# Shaping a nanobody against a four-helix bundle protein

The target is a four-helix bundle protein from Bacteroidota.

Target sequence: MSCIFYTSQIKRAADSVVLNIAEGSTGQTKPVFKQFLGYSLRSAIEVVSCLFIAKKRDYLKQDQFSQLYSDYEILVKMITTLRNSLN

Starting nanobody, numbered sequentially: QWQLVESGGGLVQAGGSLRLSCTASGFTVSNNIMGWYRQTAGNEREWVAFIFGASIIRYADSVKGRFTISRDNAKNTVYLQMNSLKPEDTAVYYCAALSLDYLSASWGQGTPVTVSS

Here is the predicted structure of the unmutated complex.
């Protein structure tokens, strides 16, 4: 149950990252797009938090954790940079 | 000027397969967030699939297990392999990119897909 819960939480947060980028990019004004990128950023941070907990509880092997963490770290930087460019 | 060009759409019977292609010019698909969206008549665009980096691949629940997004960096192209197609998958499919280099979202022209029952 705990493993299934964390796996499900990670998946929901990961989907939320993408859904917020999608919503923000479909015909929105710059302030609205910036807001959705903010929502996406919070969801990406949630993914990272869940990855760390799942690794500490042995739901993820080290190589799975390292690969996902690295990619989400880069994604967070990319979203932050884009969000900051939308004044 | 950069652009995205989709291809591979068409008419297919339920249970069939199609592969959509999205070729980028003016930017590199491997360095950017790439995705597929679809739109049915009278509805908003719906996210379908997302690819970024080496390990971030996500799908909408309605297509999980049936659709696969992939990338060929040498051809600067993103694909959507669509298997086990259903009439509900009928839509215009759009490729999209979110680029740090251009600080904007880019859309292709769309490729229509019709799945007949």
């Amino acid at each position: 149950m705990s493993c299934i819960f964390y796996t499900s939480q990670i998946k929901r947060a990961a989907d939320s990252v993408v859904l917020n980028i999608a919503e923000g990019s479909t015909g929105q004004t710059k302030p609205v797009f910036k807001q959705f990128l903010g929502y996406s950023l919070r969801s990406a941070i949630e993914v990272v938090s869940c990855l760390f907990i799942a690794k500490k509880r042995d739901y993820l092997k080290q190589d799975q954790f390292s690969q996902l963490y690295s990619d989400y770290e880069i994604l967070v930087k990319m979203i932050t940079t884009l969000r900051n460019s939308l004044n | 000027q950069w652009q995205l060009v989709e291809s591979g759409g068409g008419l297919v019977q339920a249970g069939g397969s199609l592969r959509l292609s999205c070729t980028a010019s003016g930017f590199t698909v491997s360095n950017n967030i790439m995705g597929w969206y679809r739109q049915t008549a009278g509805n908003e665009r719906e996210w379908v699939a997302f690819i970024f980096g080496a390990s971030i691949i996500r799908y909408a629940d309605s297509v999980k297990g049936r659709f696969t997004i992939s990338r060929d960096n040498a051809k600067n192209t993103v694909y959507l392999q669509m298997n086990s197609l259903k009439p509900e998958d009928t839509a215009v499919y759009y490729c999209a990119a979110l680029s740090l280099d251009y600080l904007s979202a880019s859309w292709g022209q769309g490729t229509p897909v019709t799945v007949s029952s």

All structures and binding outcomes here are predictions of the interface and its quality, untested by experiment.

## Step 1: Leu100→Ser

The first substitution replaces Leu100 in the binder's CDR3 loop. Its contacts are unknown because the starting design cannot be placed reliably on the target. The Ser100 form is predicted to grip more tightly and becomes the baseline, the design on which the next substitution is made. A defined complex emerges, with Ser100 against target Met78, perhaps because the smaller side chain lets the loop settle.

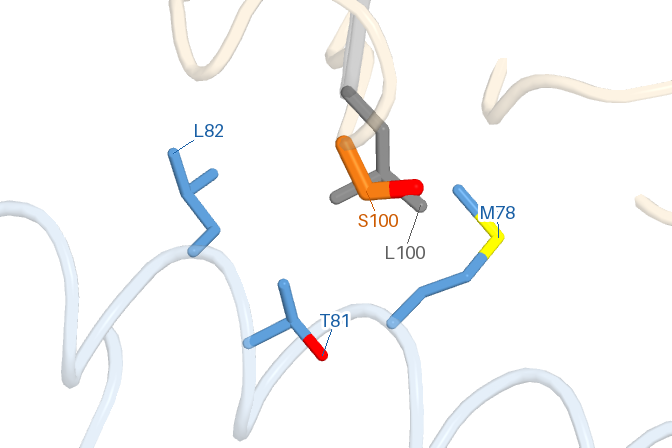
Leu100→Ser near target Met78, Thr81 and Leu82, with the old side chain gray, the new one orange and target residues blue. Here and below, any dashes link polar atoms that lie close in one sampled model; some don't hold up in repeat predictions, and the text doesn't count them.

## Step 2: Ser99→Asp

Neighboring Ser99 only grazes target Leu82. Aspartate is predicted to reduce affinity, and the baseline stands. No reliable binding orientation remains, possibly because a charge is costly to bury beside nonpolar residues.

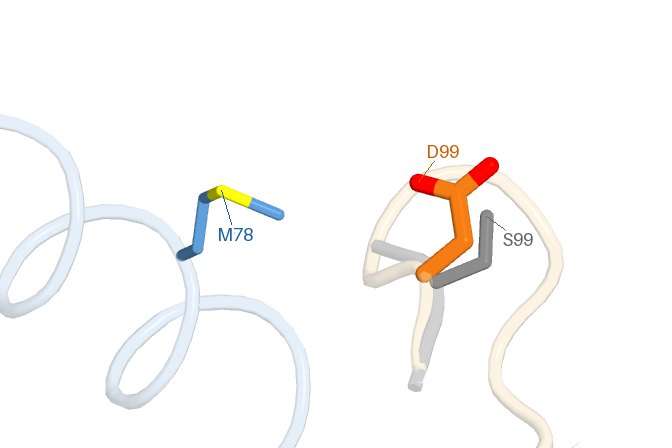
Ser99→Asp near target Met78.

## Step 3: Ser55→Gly

In CDR2, Ser55 rests against target Gln67 and hydrogen-bonds to Asp71 through both backbone and side chain. The glycine variant's predicted affinity decreases, so serine stays. Its placement is uncertain, but losing the hydroxyl and adding flexibility probably weaken the attachment to Asp71.

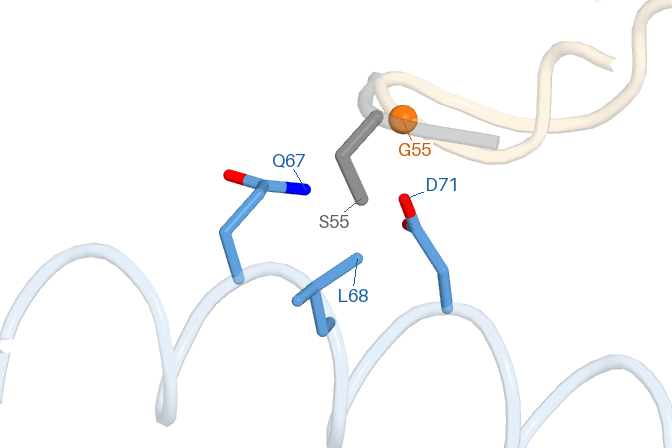
Ser55→Gly near target Gln67, Leu68 and Asp71.

## Step 4: Leu98→Trp

Leu98 in CDR3 contacts a hydrophobic patch of target Ile21, Phe33 and Leu82. With tryptophan, the modelled hold is about unchanged, and leucine is kept. Trp98 retains only the Ile21 contact; its broad ring may make up for the lost partners.

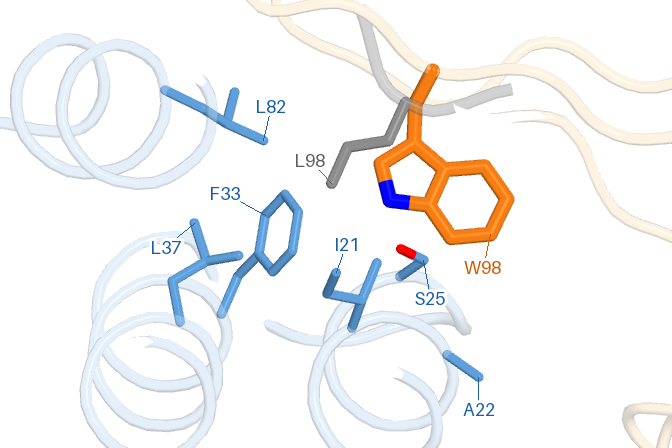
Leu98→Trp near target Ile21, Phe33 and Leu82.

## Step 5: Arg58→Phe

Arg58 in CDR2 forms a salt bridge with target Asp15, lies against Ala14 and Val18, and hydrogen-bonds to the Lys11 backbone. The binder bearing phenylalanine is expected to stick worse than the baseline and is set aside. It has no dependable placement. An aromatic ring could plausibly replace some of arginine's packing, but not its polar interactions.

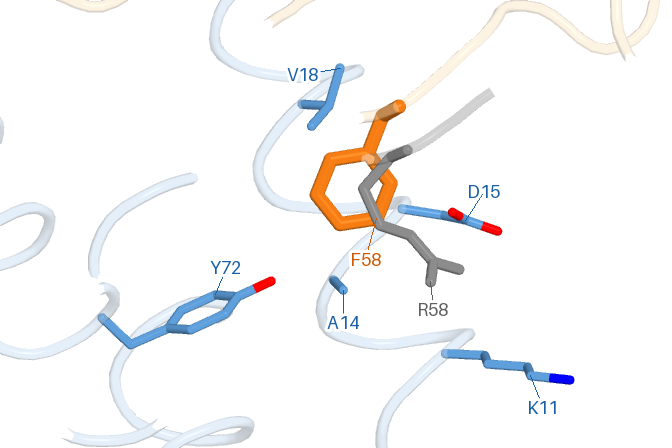
Arg58→Phe near target Lys11, Ala14, Asp15 and Val18.

## Step 6: Ile56→Met

Ile56 in CDR2 nestles against target Asp71, Tyr72 and Leu75. The methionine form is predicted to grip far less tightly, so isoleucine remains. The complex becomes poorly defined. Since both residues are hydrophobic, the site seems to prefer a compact, branched shape to a long, flexible one.

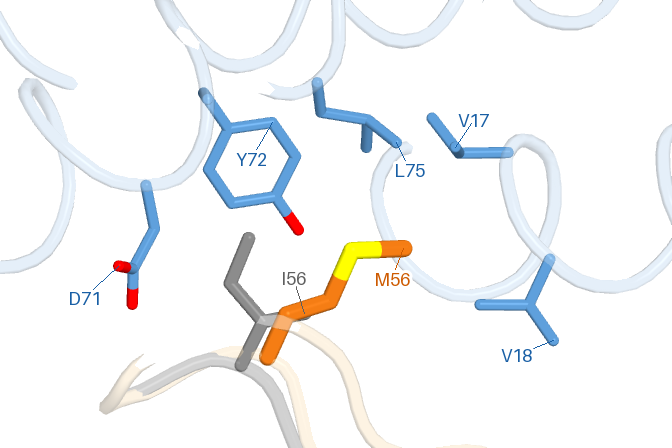
Ile56→Met near target Asp71, Tyr72 and Leu75.

## Step 7: Ala105→Pro

Ala105 in CDR3 lightly brushes target Ser25 and Phe33. Proline is predicted to enhance affinity and joins the baseline. It sits against Ser25, while binder Leu103 gains contact with target Leu86 and binder Ser55 leaves target Gln67. The ring likely adds packing surface and restrains the loop.

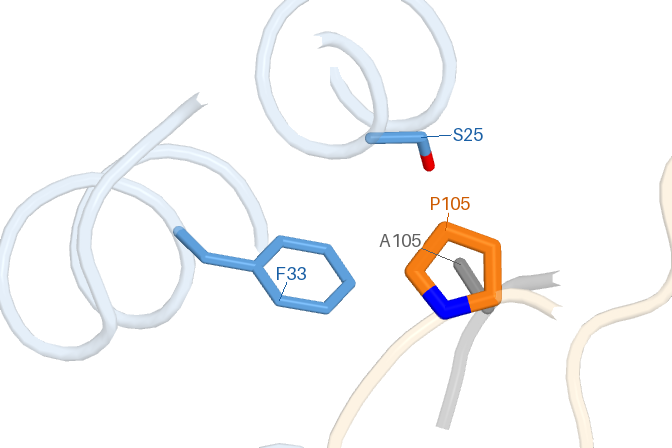
Ala105→Pro near target Ser25 and Phe33.

## Step 8: Arg58→Gly

In this baseline, binder Arg58 still touches target Ala14 and Val18 and pairs with Asp15. The glycine variant's computed affinity decreases sharply, and arginine is retained. No convincing complex forms, suggesting that this version of the binder leans heavily on those contacts.

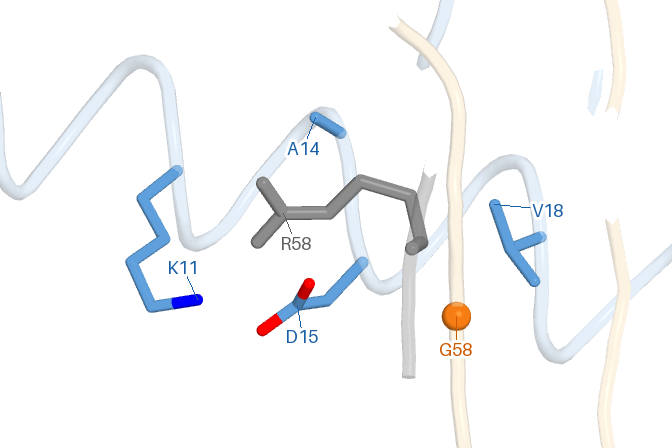
Arg58→Gly near target Ala14, Asp15 and Val18.

## Step 9: Arg58→Asn

A shorter, neutral amide now replaces the arginine that pairs with target Asp15. With asparagine, the predicted hold loosens greatly, and the baseline stands. The binder's position is unresolved; polarity alone apparently cannot replace arginine's reach and charge.

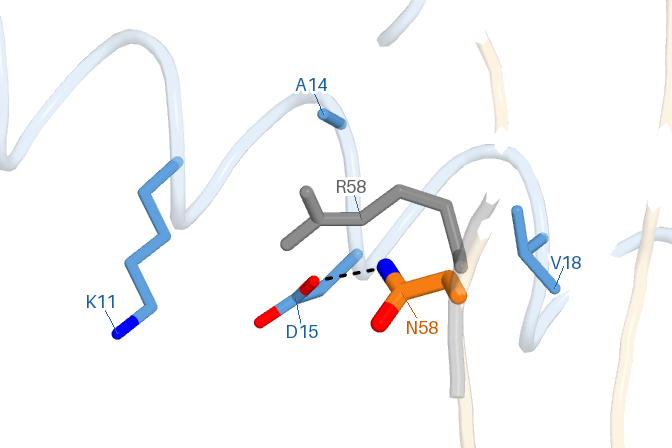
Arg58→Asn near target Ala14, Asp15 and Val18.

## Step 10: Arg58→Asp

This substitution reverses the charge facing target Asp15. The binder bearing aspartate is predicted to stick far worse and is dropped. It too lacks a reliable placement. Repulsion may contribute, although neutral glycine and asparagine also fare badly on this baseline.

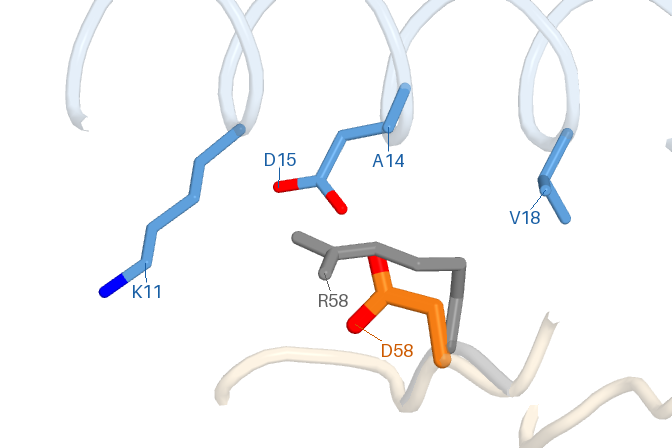
Arg58→Asp, laid onto the earlier design's pose, near target Ala14, Asp15 and Val18.

## Step 11: Ile56→Val

Valine trims one carbon from binder Ile56, which touches target Asp71, Tyr72 and Leu75. The valine form is predicted to grip less tightly, so isoleucine stays. Val56 keeps Asp71 and Tyr72 but misses Leu75. Farther away, binder Leu103 loses target Ser85 and Leu86, and binder Trp107 loses target Thr26. Branching seems to preserve part of the fit, while reaching Leu75 takes the extra carbon.

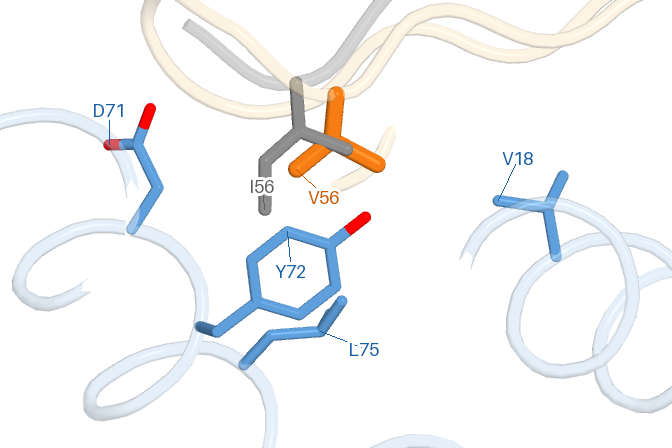
Ile56→Val near target Asp71, Tyr72 and Leu75.

## Step 12: Leu103→Asp

Leu103 in CDR3 lies against target Ser85 and Leu86. Aspartate is predicted to enhance affinity and enters the baseline. It changes partners, meeting target Lys30 and forming a salt bridge with it. That charge pair is probably worth more than leucine's packing at the end of a helix.

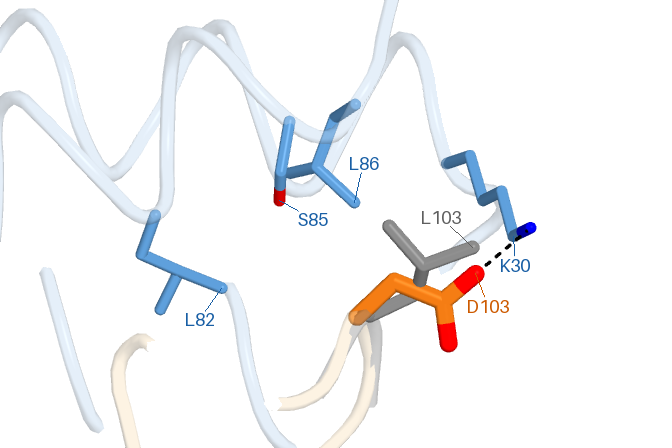
Leu103→Asp near target Lys30, Ser85 and Leu86.

## Step 13: Pro105→Ala

Binder Pro105, now touching both target Ser25 and Phe33, reverts to alanine. The variant's predicted affinity falls steeply, so proline is kept. Ala105 only skims Ser25, although binder Asp103 gains contact with target Leu86. The reversal supports the idea that proline's packing and rigidity matter, even with Asp103 present.

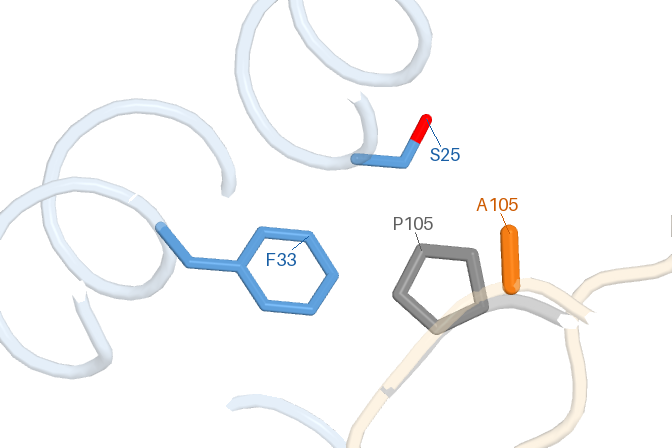
Pro105→Ala near target Ser25 and Phe33.

## Step 14: Ile56→Arg

A long, positive side chain replaces binder Ile56 beside target Asp71, Tyr72 and Leu75. With arginine, the modelled hold loosens greatly, and isoleucine remains. No clear docking arrangement survives. Despite the nearby acidic Asp71, the site appears to need a closely fitting nonpolar group.

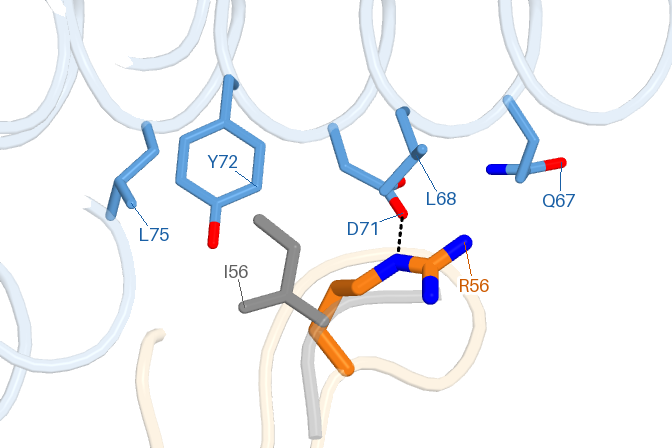
Ile56→Arg near target Asp71, Tyr72 and Leu75.

## Step 15: Arg58→Gly

Glycine again removes the side chain that contacts target Ala14, Asp15 and Val18, this time in a binder carrying Asp103. The variant is predicted to stick about as well as the baseline, which keeps arginine. Gly58 scarcely reaches Val18. Binder Tyr37 trades packing against target Ala22 and Thr26 for a hydrogen bond to Ser25, binder Phe50 gains target Ala22, and binder Leu98 loses target Phe33.

Only Leu103→Asp distinguishes this variant from the one in step 8. Its salt bridge may anchor the binder well enough to make Arg58 dispensable, so the cost of a substitution depends on the rest of the sequence.

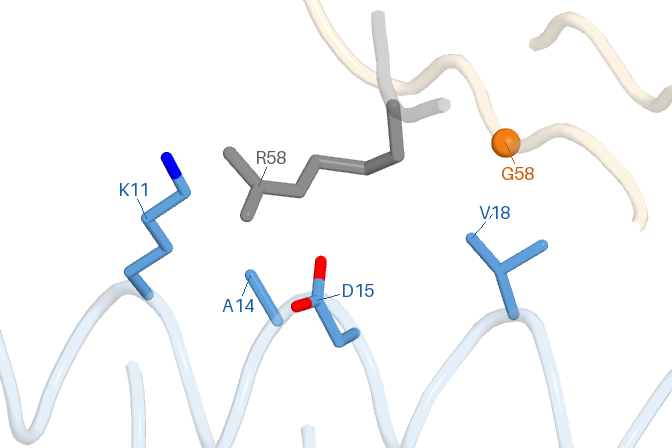
Arg58→Gly near target Ala14, Asp15 and Val18.

## Step 16: Phe50→Val

Phe50 in CDR2 spans target Val18 and Ile21. The valine form is predicted to grip much less tightly and is discarded. Val50 reaches only Val18, and binder Tyr37 loses target Thr26. The smaller side chain probably leaves a gap in the hydrophobic interface.

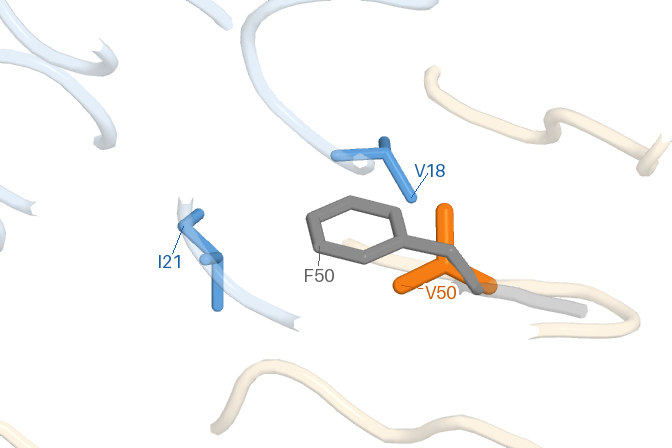
Phe50→Val near target Val18 and Ile21.

## Step 17: Ser55→His

Binder Ser55 hydrogen-bonds to target Asp71 through its backbone and side chain. Histidine is predicted to roughly preserve affinity, and the baseline keeps serine. His55 maintains this bonding and adds contact with target Gln67, while binder Leu98 loses target Leu82. Taken with the glycine result, this suggests that hydrogen bonding matters more here than size.

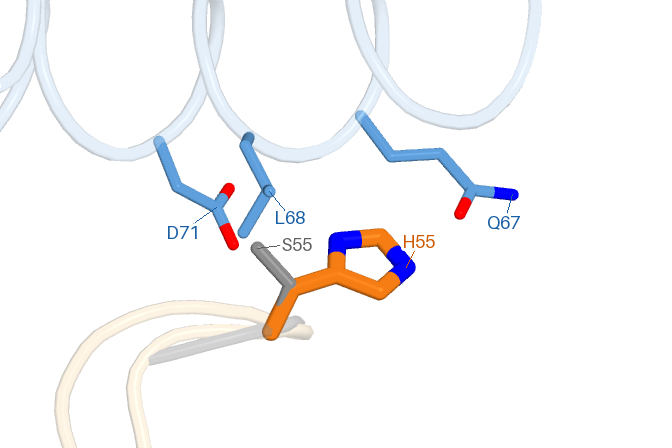
Ser55→His near target Gln67, Leu68 and Asp71.

## What this target wants from a binder

The best design carries Leu100→Ser, Leu103→Asp and Ala105→Pro, all in CDR3. Its predicted binding is far better than that of the starting design, though confidence in its interface is moderate.

Final sequence: QWQLVESGGGLVQAGGSLRLSCTASGFTVSNNIMGWYRQTAGNEREWVAFIFGASIIRYADSVKGRFTISRDNAKNTVYLQMNSLKPEDTAVYYCAALSSDYDSPSWGQGTPVTVSS

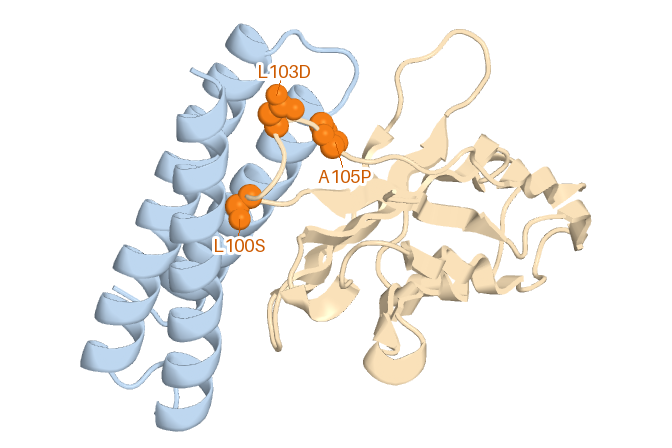
The final complex, with the target pale blue, the binder pale orange and the substituted side chains as orange spheres.

The predictions favor a closely fitted hydrophobic surface: isoleucine at binder position 56 against target Tyr72 and Leu75, and a large ring at 50 across target Val18 and Ile21. Position 98 accepts leucine or tryptophan. Binder Ile33 and Phe52 cover target Leu75 and Met78, and framework Tyr37, Trp47 and Trp107 line the target from Val18 to Thr26, though these positions remain untested.

Around this surface, the models favor a hydrogen-bond donor at 55 for target Asp71, a small serine at 100 beside target Met78, aspartate at 103 for target Lys30, and proline at 105 against target Ser25 and Phe33. Arginine at 58 complements target Asp15, although glycine is tolerated once Asp103 is present.

The predictions argue against reshaping or charging Ile56, shrinking Phe50, removing the side chain at 55, placing aspartate at 99, returning Pro105 to alanine, or replacing Arg58 in a binder that lacks Asp103.